Fitting an antibody Fv to a DUF2958 domain

The site on this DUF2958 domain-containing protein, from an unclassified Nocardioides, posed a mixed chemical problem. Aromatic and aliphatic side chains lay among acidic loops and short helices, so a binder had to cover greasy surface while accommodating nearby charges. All structures and binding outcomes described here were computed, not measured.

Target sequence: MNADDLRGHDFYPSEDVLDTIPRLYATEDTSLWEKTVHLHYFVGACDWYIAELGEDRRIAFGYVNMGDPQNAEWGYIDLVELRQIVVDTRHGFSVVVERDLHWTPTVFGDVNDRRVR

Starting Fv: VH: EVQLQESGPSLVKPSQTLSLTCSVTGDKITLNEWSWIRKFPGNKLEYMGYINVYGKTFYHPSLKSRISITRDTSKNQHYLQLSSVTTEDTATYYCANMFKFYWGEGTLVTVSA VL: DIVLTQSPATLSVTPGDSVSLSCRASQSISRDLHWYQQKSHESPRLLIKYATILQSGIPSRFSGSGSGTDFTLSINSVETEDFGMYFCQQLYSRPYTFGGGTKLEIK

A model of the two together, with the target as the first chain:
């Protein structure tokens, strides 16, 4: 069973939502803390906050926290690879990267402090 | 895990072109944005420019007529060229990634007759 | 261009002292202010990113504070390995700029 079978929802939002996300470098004149985060992906303590998406819908630019804010960084994210991640837990079940289905576009500086700080 | 190493001549004559190579290991140059920064005698740091994911460049306005940043994706390298150098271009040159905060070791280039 | 003004230019201290280094921006740069240490013949070493976040592998005696225009790097109980240059950098607006540096030296 692949990650899509385990997820129970679409990894990508609808085309209407995807079409609202700025293309790579479209917000390059906006400071990082003022960029709008259009998508949020998570698994466990890991978070991916997406601000820009390439025309191929594969490469995104955003903020990544792998559970430790000291190592969190802005950078480029391969969403196709992210979609395929399956993590086996100590409890005998698997988890996958989830799209935050309740996410609304949010200025990065307004994102919850625990997840970005 | 990621390493950046600058290489090139340490001595360049005035009016010539300064050419440096940044060799990157542990990451792909096409998935990242790569910068050049220099440090003058007297500890002044200057951001020179970068090459982005699409191969497009940004240059500091004061250098725009003289600077070129390029890349060779097959060699995982990016390059700095600075034309018409003067002694005021004597500096230690660094390649860097400003999103991941990686810096190369730096290479001193002296411009002298 | 956004000007970053670091003060003092030189700070002479004895190991064990606690110190604060200032960086002031000519306009608001939000939290997009980063602190580096640079020793002789070495590349810059990131200490603090986004004004307050301690970089992995950096001793907890280093801390950063501030947002907007006024930023501080604090070192509690300076150790002999801490002497060197300290720079702030903004990545808020192009062209990106650095402060003029503070030299931390042994008294």
């Amino acid at each position: 069973m692949n990650a899509d079978d385990l997820r129970g929802h679409d990894f990508y939002p609808s085309e209407d939502v995807l079409d609202t996300i700025p293309r790579l470098y479209a917000t390059e004149d906006t400071s990082l803390w003022e960029k709008t985060v259009h998508l949020h992906y998570f698994v466990g303590a890991c978070d991916w906050y997406i601000a820009e998406l390439g025309e191929d819908r594969r490469i995104a630019f955003g903020y990544v926290n792998m559970g430790d804010p000291q190592n969190a960084e802005w950078g480029y994210i391969d969403l196709v690879e992210l979609r395929q991640i399956v993590v086996d837990t100590r409890h005998g079940f698997s988890v996958v990267v989830e799209r935050d289905l309740h996410w609304t576009p949010t200025v990065f500086g307004d994102v919850n402090d625990r997840r970005v700080r | 895990e990621v390493q950046l190493q600058e290489s090139g001549p340490s001595l360049v004559k005035p009016s010539q072109t300064l050419s440096l190579t940044c060799s990157v290991t542990g990451d792909k140059i096409t998935l990242n944005e790569w910068s050049w920064i220099r440090k003058f005698p007297g500890n002044k740091l200057e951001y020179m420019g970068y090459i982005n994911v699409y191969g497009k460049t940004f240059y500091h306005p004061s250098l725009k007529s003289r600077i070129s940043i390029t890349r060779d994706t097959s060699k995982n390298q990016h390059y700095l060229q600075l034309s018409s150098v003067t002694t005021e271009d004597t500096a230690t040159y660094y390649c860097a990634n400003m999103f991941k905060f990686y810096w190369g070791e730096g290479t001193l280039v002296t411009v002298s007759a | 261009d956004i000007v970053l003004t670091q003060s003092p230019a030189t700070l002479s201290v004895t190991p064990g002292d606690s110190v604060s280094l200032s960086c002031r921006a000519s306009q608001s740069i939000s939290r997009d202010l980063h602190w580096y240490q640079q020793k002789s013949h070495e590349s810059p070493r990131l200490l603090i990113k986004y004004a307050t976040i301690l970089q992995s592998g950096i001793p907890s005696r280093f801390s950063g504070s501030g947002s907007g225009t006024d930023f501080t790097l604090s070192i509690n109980s300076v150790e002999t390995e801490d002497f060197g240059m300290y720079f702030c950098q903004q990545l808020y607006s192009r062209p990106y700029t650095f402060g003029g540096g503070t030299k931390l030296e042994i008294k």

Numbering runs sequentially along each chain, without an antibody scheme. Binder residues are marked heavy or light, and the parent is the best design at the time of each trial.

As a result of heavy K100R + light D32F, much predicted affinity was lost. Heavy Lys100 had rested against target Glu73, while light Asp32 had grazed target Leu32 and Trp33. The variant could not be placed reliably, leaving it unclear which larger side chain was responsible.

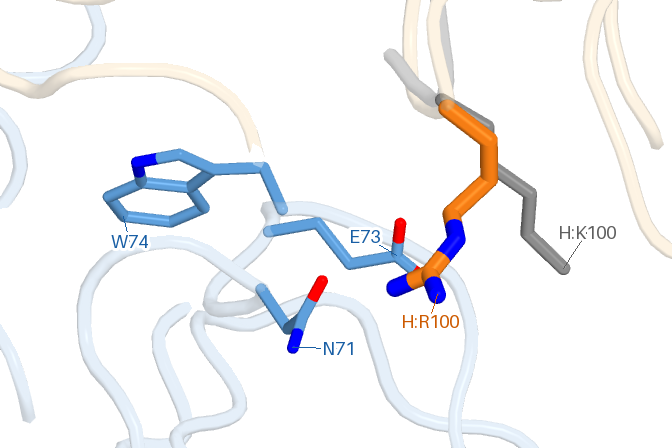
Heavy K100R, overlaid on the parent's pose near target Asn71, Glu73 and Trp74, with the old side chain gray, the new one orange and target residues blue. The close-ups each come from a single predicted structure, whose polar contacts are dashed; the discussion ignores those that don't recur across predictions.

Set against the parent, heavy Y50A + light R94E was predicted to bind worse. Light Arg94 had made a salt bridge and a backbone hydrogen bond with target Glu28, which heavy Tyr50 also brushed. Neither replacement kept a lasting contact, and an acid probably suited this acidic loop poorly.

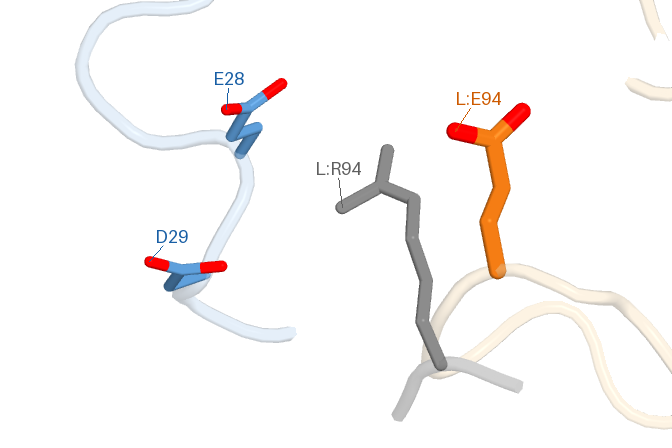
Light R94E beside target Glu28 and Asp29.

Heavy L31I + V53I + Y54G with light Q55E seemed strongly unfavorable to modelled binding. In the parent, heavy Val53 and Tyr54 had covered target Leu24, Tyr25 and Tyr76, whereas the other mutated positions were peripheral. Glycine removed a ring from that patch, but no dependable complex emerged to confirm a cause.

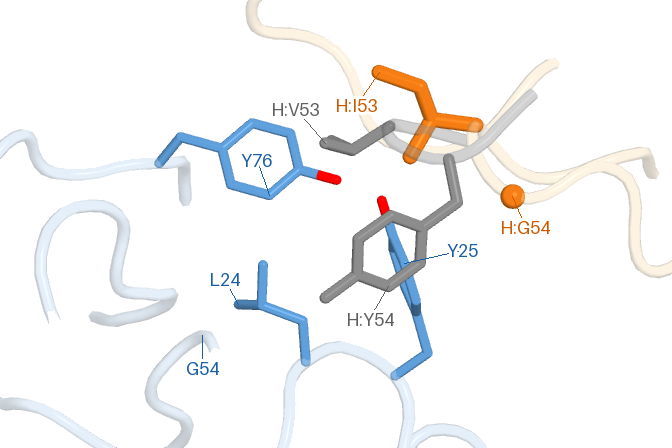
Heavy V53I + Y54G near target Leu24, Tyr25 and Tyr76.

When heavy N52H + Y54W + F99Y and light Y50G were introduced, predicted binding declined sharply. Heavy Asn52 and Tyr54 had lain against target Tyr25, heavy Phe99 against target Leu32, Phe61 and Trp74, and light Tyr50 against target Leu32, Trp33 and Trp74. With these nonpolar contacts all altered together and the resulting pose uncertain, no single mutation could be blamed.

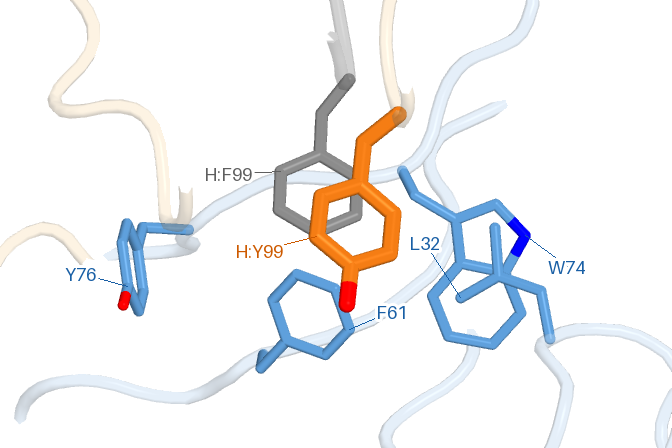
Heavy F99Y among target Leu32, Phe61, Trp74 and Tyr76.

In the presence of heavy F99W + light Y92R, computed binding appeared greatly enhanced. Heavy Trp99 kept the phenylalanine's contacts and extended to target Tyr76, suggesting that the broader ring filled this aromatic patch better. Light Arg92 stayed against target Ser31 and exchanged a hydrogen bond with target Glu34 for one with the backbone of target Asp29. Either could have supplied the gain, and the pair became part of the parent.

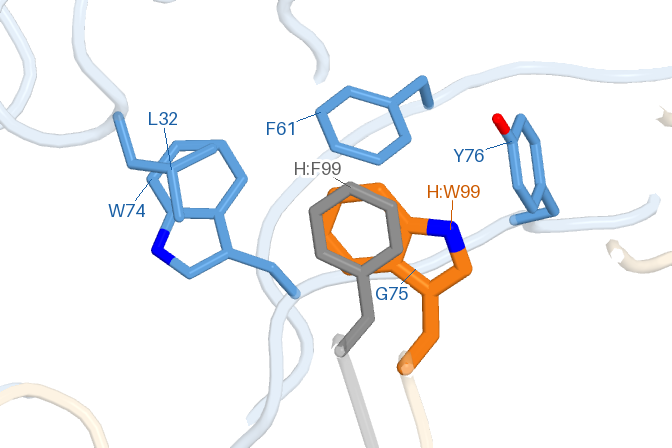
Heavy F99W among target Leu32, Phe61, Trp74, Gly75 and Tyr76.

The variant carrying heavy Y54A with light L54G + S56V + R94Y was predicted to bind less tightly than the parent. Heavy Ala54 no longer reached target Leu24 and Tyr25, and light Tyr94 gave up the salt bridge to target Glu28. Light Gly54 remained marginal, while light Val56 settled against target Gln70 and Asn71, apparently too little compensation.

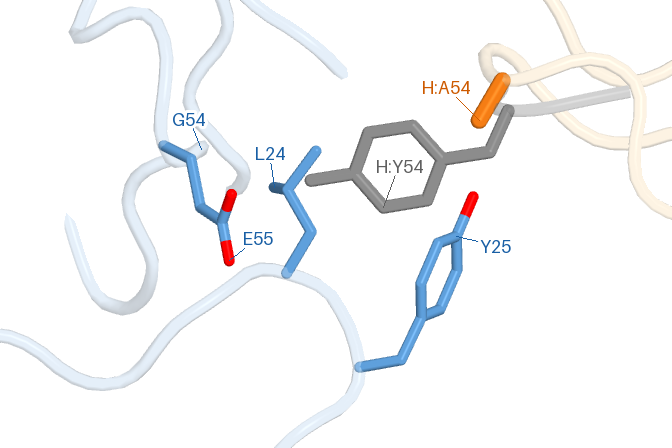
Heavy Y54A near target Leu24 and Tyr25.

Heavy L31K + W99M cost predicted affinity. Heavy Lys31 traded contact with target Ile59 for salt bridges to target Asp78 and Glu81, though it also approached the positive target Arg58. Heavy Met99 reached target Phe61, Gly75 and Tyr76 but let go of Leu32 and Trp74. A thin, flexible side chain probably covered this patch less well than an indole.

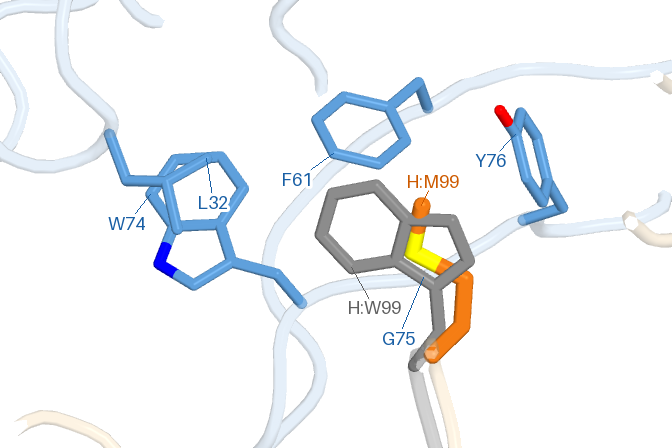
Heavy W99M among target Leu32, Phe61, Trp74 and Tyr76.

Compared with the parent, heavy E33F + V53N + Y54K with light Y50W fared far worse in the prediction and had no trustworthy pose. Heavy Glu33 had hydrogen-bonded to target Tyr25 and Tyr76, which phenylalanine's side chain could not do. Polar groups also replaced the nonpolar contacts of heavy Val53 and Tyr54, and light Tyr50 grew bulkier beside target Trp33 and Trp74. Any of these might have contributed.

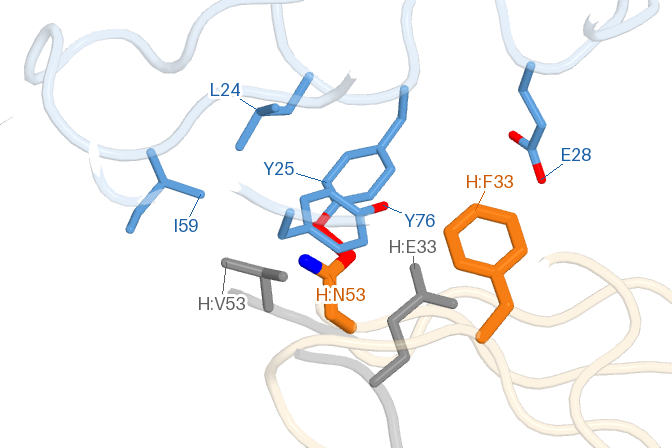
Heavy V53N + E33F near target Leu24, Tyr25, Ile59 and Tyr76.

Heavy L31V + light I29V seemed inconsequential for predicted binding and was not retained. Heavy Val31 preserved the contact with target Ile59 and also met target Tyr76, so a shorter aliphatic group appeared sufficient. Light position 29 stayed clear of the target with either residue.

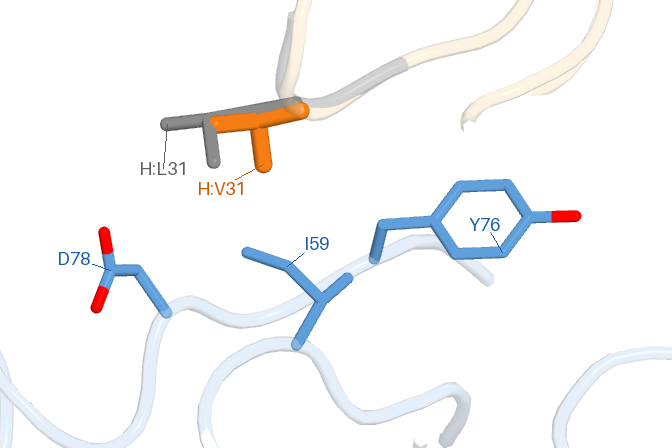
Heavy L31V beside target Ile59, Tyr76 and Asp78.

Once heavy T30E + L31V + K56E and light L91I were introduced, predicted binding improved, and all were carried forward. Heavy Val31 still met target Ile59, neither new glutamate engaged the target, and light Ile91 only skimmed target Leu32. Elsewhere, light Asp32 closed onto target Leu32 and heavy Val53 onto target Leu24, while heavy Glu33 lost target Tyr25. These shifts offered no clear explanation for the gain.

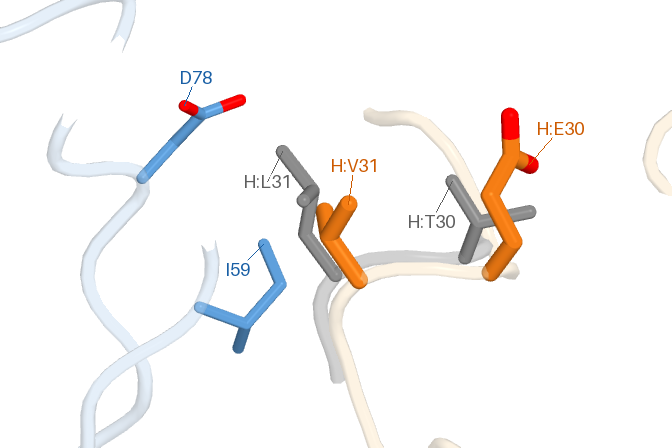
Heavy L31V + T30E near target Ile59 and Asp78.

With light R31V + D32V present, modelled binding appeared greatly diminished. Light Val31 still touched target Trp33, as the arginine had. Light Val32 kept contact with target Leu32 but lost the aspartate's hydrogen bond to that residue's backbone, along with its contact with target Ser31. This edge of the site probably needed a polar partner, although the mutations were not separated.

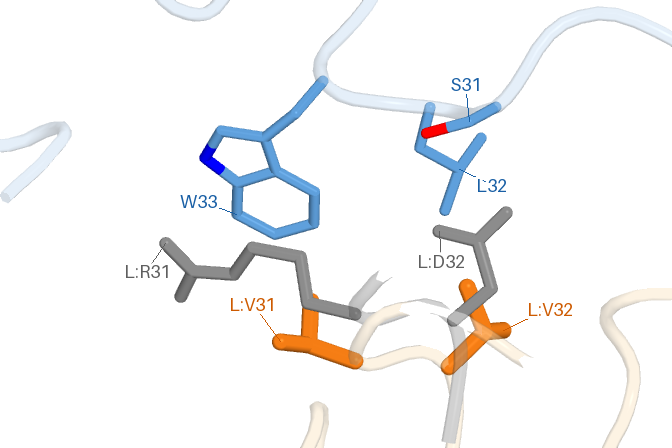
Light D32V + R31V beside target Ser31, Leu32 and Trp33.

The light S30K + Y50D variant was expected to hold the target less tightly than the parent did. Light Lys30 gained a salt bridge to target Glu34. Light Tyr50, however, had spanned target Leu32, Trp33, Glu73 and Trp74 and hydrogen-bonded to the Trp74 backbone, whereas aspartate only brushed Leu32 and Trp33. Losing the ring and several neighboring contacts likely outweighed the new ion pair.

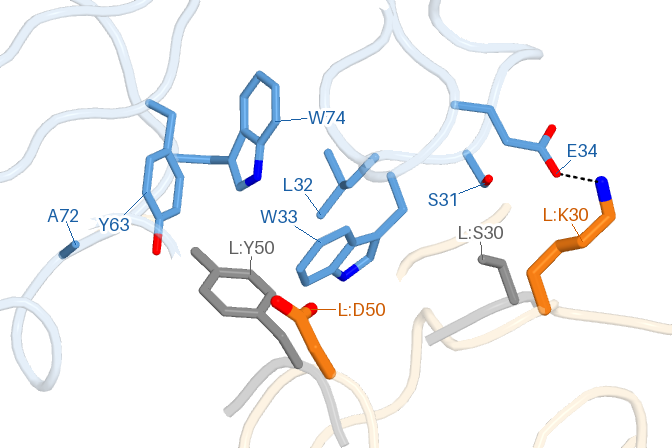
Light Y50D + S30K near target Leu32, Trp33, Glu34 and Trp74.

Heavy E33W + V53F + Y54M with light D32W brought a large loss of predicted affinity. Tryptophans replaced the acids that had hydrogen-bonded to target Tyr76 and the target Leu32 backbone, and the side chains beside target Leu24 and Tyr25 changed shape. Crowding was a plausible cause, but the pose was too uncertain to show it.

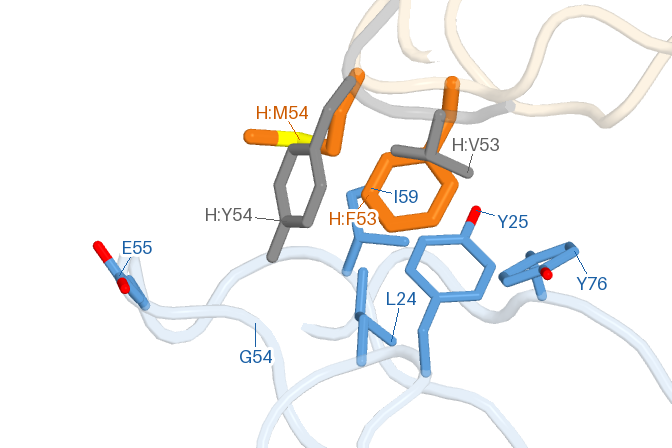
Heavy V53F + Y54M, overlaid on the parent's pose near target Leu24, Tyr25, Ile59 and Tyr76.

Relative to the parent, heavy E33Y + N52G was computed to bind worse. Heavy Tyr33 lay against target Tyr25 and Tyr76 but lacked the glutamate's hydrogen bond to Tyr76. Heavy Gly52 had little hold on target Tyr25, and heavy Val53 lost its backbone hydrogen bond to that residue. New bonds from heavy Tyr54 to target Asp56 and heavy Glu56 to target Tyr25 suggested that the loop had settled differently.

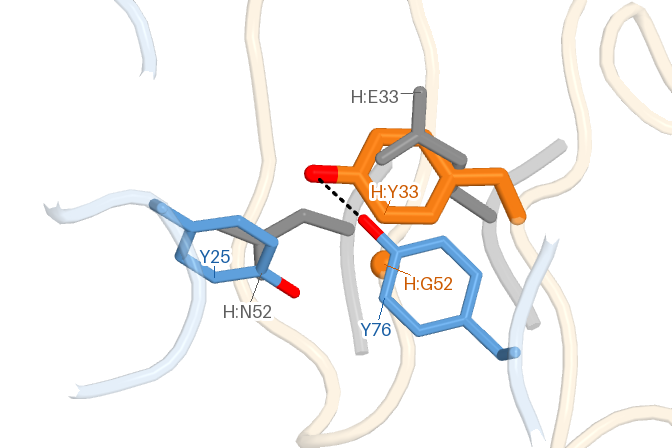
Heavy E33Y + N52G beside target Tyr25 and Tyr76.

Light Q55H + Y96W seemed favorable to predicted binding, and both entered the parent. Light His55 grazed target Gln70 as glutamine had, and light position 96 stayed off the target. Nearby, light Ser56 gained a backbone-to-backbone hydrogen bond with target Gln70. The benefit may therefore have been indirect, arising from how the loops were seated.

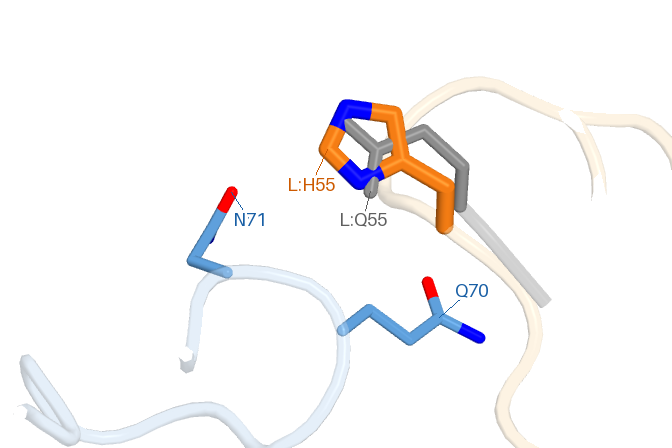
Light Q55H near target Gln70 and Asn71.

When heavy Y54L + light R92K was introduced, predicted binding held steady, and the parent was kept. Heavy Leu54 retained target Tyr25 but not Leu24. Light Lys92 retained target Ser31 and the hydrogen bond to the Asp29 backbone, losing the one to Glu28, while heavy Tyr50 picked up a bond to target Glu28. Both replacements apparently preserved enough of the original chemistry.

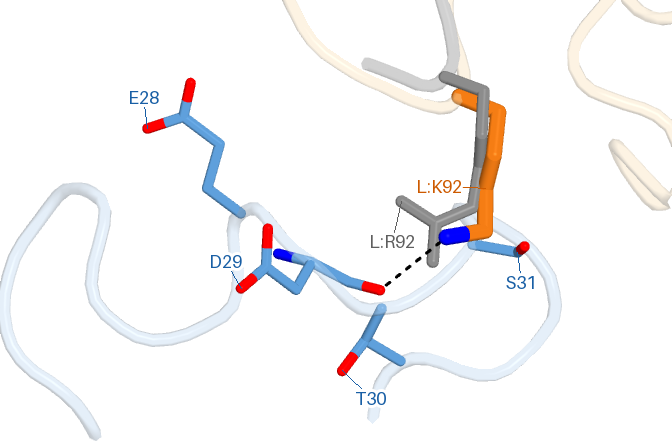
Light R92K along target Glu28, Asp29, Thr30 and Ser31.

In the presence of heavy Y54W + K100H, modelled binding appeared unaffected, so neither was adopted. Heavy Trp54 covered target Leu24 and Tyr25 as tyrosine had, and heavy His100 hydrogen-bonded to target Glu73. This tolerance suggested that Y54W alone had not caused the large loss in the earlier trial containing it.

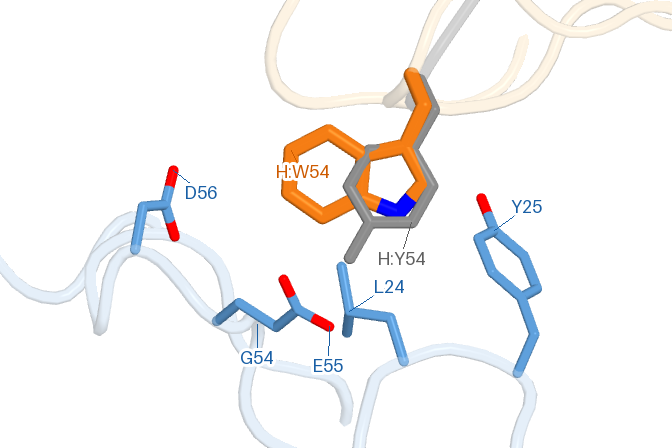
Heavy Y54W beside target Leu24 and Tyr25.

The heavy V31R + Y50L variant was predicted to bind about as tightly as the parent, which stayed in place. Heavy Arg31 kept contact with target Ile59 and formed salt bridges to target Asp78 and Glu81, perhaps offset by its nearness to target Arg58. Heavy Leu50 lost only a faint contact with target Glu28.

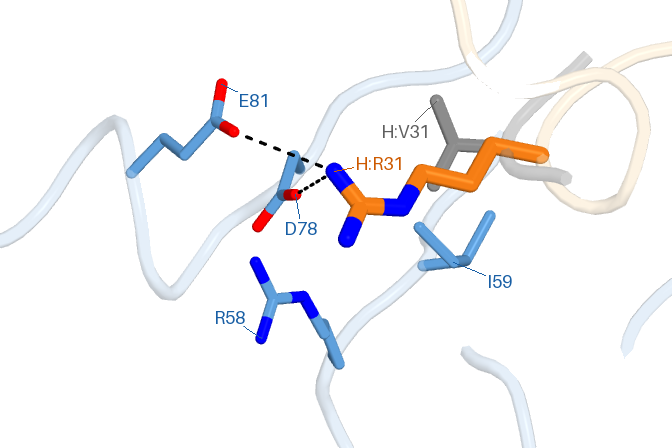
Heavy V31R among target Arg58, Ile59, Asp78 and Glu81.

The best design combined heavy T30E + L31V + K56E + F99W with light Q55H + L91I + Y92R + Y96W. It had a confidently modelled interface and was predicted to bind far better than the starting Fv.

Final Fv: VH: EVQLQESGPSLVKPSQTLSLTCSVTGDKIEVNEWSWIRKFPGNKLEYMGYINVYGETFYHPSLKSRISITRDTSKNQHYLQLSSVTTEDTATYYCANMWKFYWGEGTLVTVSA VL: DIVLTQSPATLSVTPGDSVSLSCRASQSISRDLHWYQQKSHESPRLLIKYATILHSGIPSRFSGSGSGTDFTLSINSVETEDFGMYFCQQIRSRPWTFGGGTKLEIK

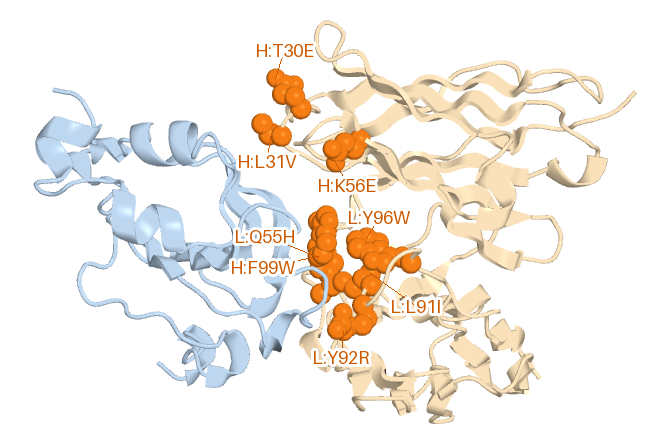
The whole final complex, with the target pale blue, the binder pale orange and side chains that differ from the start shown as orange spheres.

Taken together, the predictions favored an aromatic core, with tryptophan at heavy 99 against target Leu32, Phe61, Trp74 and Tyr76, and tyrosine at light 50 across target Leu32, Trp33 and Trp74. Around target Leu24, Tyr25 and Tyr76, they favored heavy Asn52, a compact heavy Val53 and a sizeable hydrophobic residue at heavy 54, where tyrosine, leucine and tryptophan all served. At the rim they favored hydrogen bonding: heavy Glu33 to target Tyr76, light Asp32 to the target Leu32 backbone, light Lys49 and Ser56 to the backbone around target Gln70, and arginine or lysine at light 92 to the target Asp29 backbone. Light Arg94 seemed worth keeping, although its salt bridge was absent from the final model.

The predictions disfavored variants that stripped the core rings, shrank heavy 54, or put hydrophobic residues at heavy 33 or light 32. New salt bridges from heavy 31 or light 30 came with no net gain. Because every trial combined mutations, these preferences remained inferences about individual positions.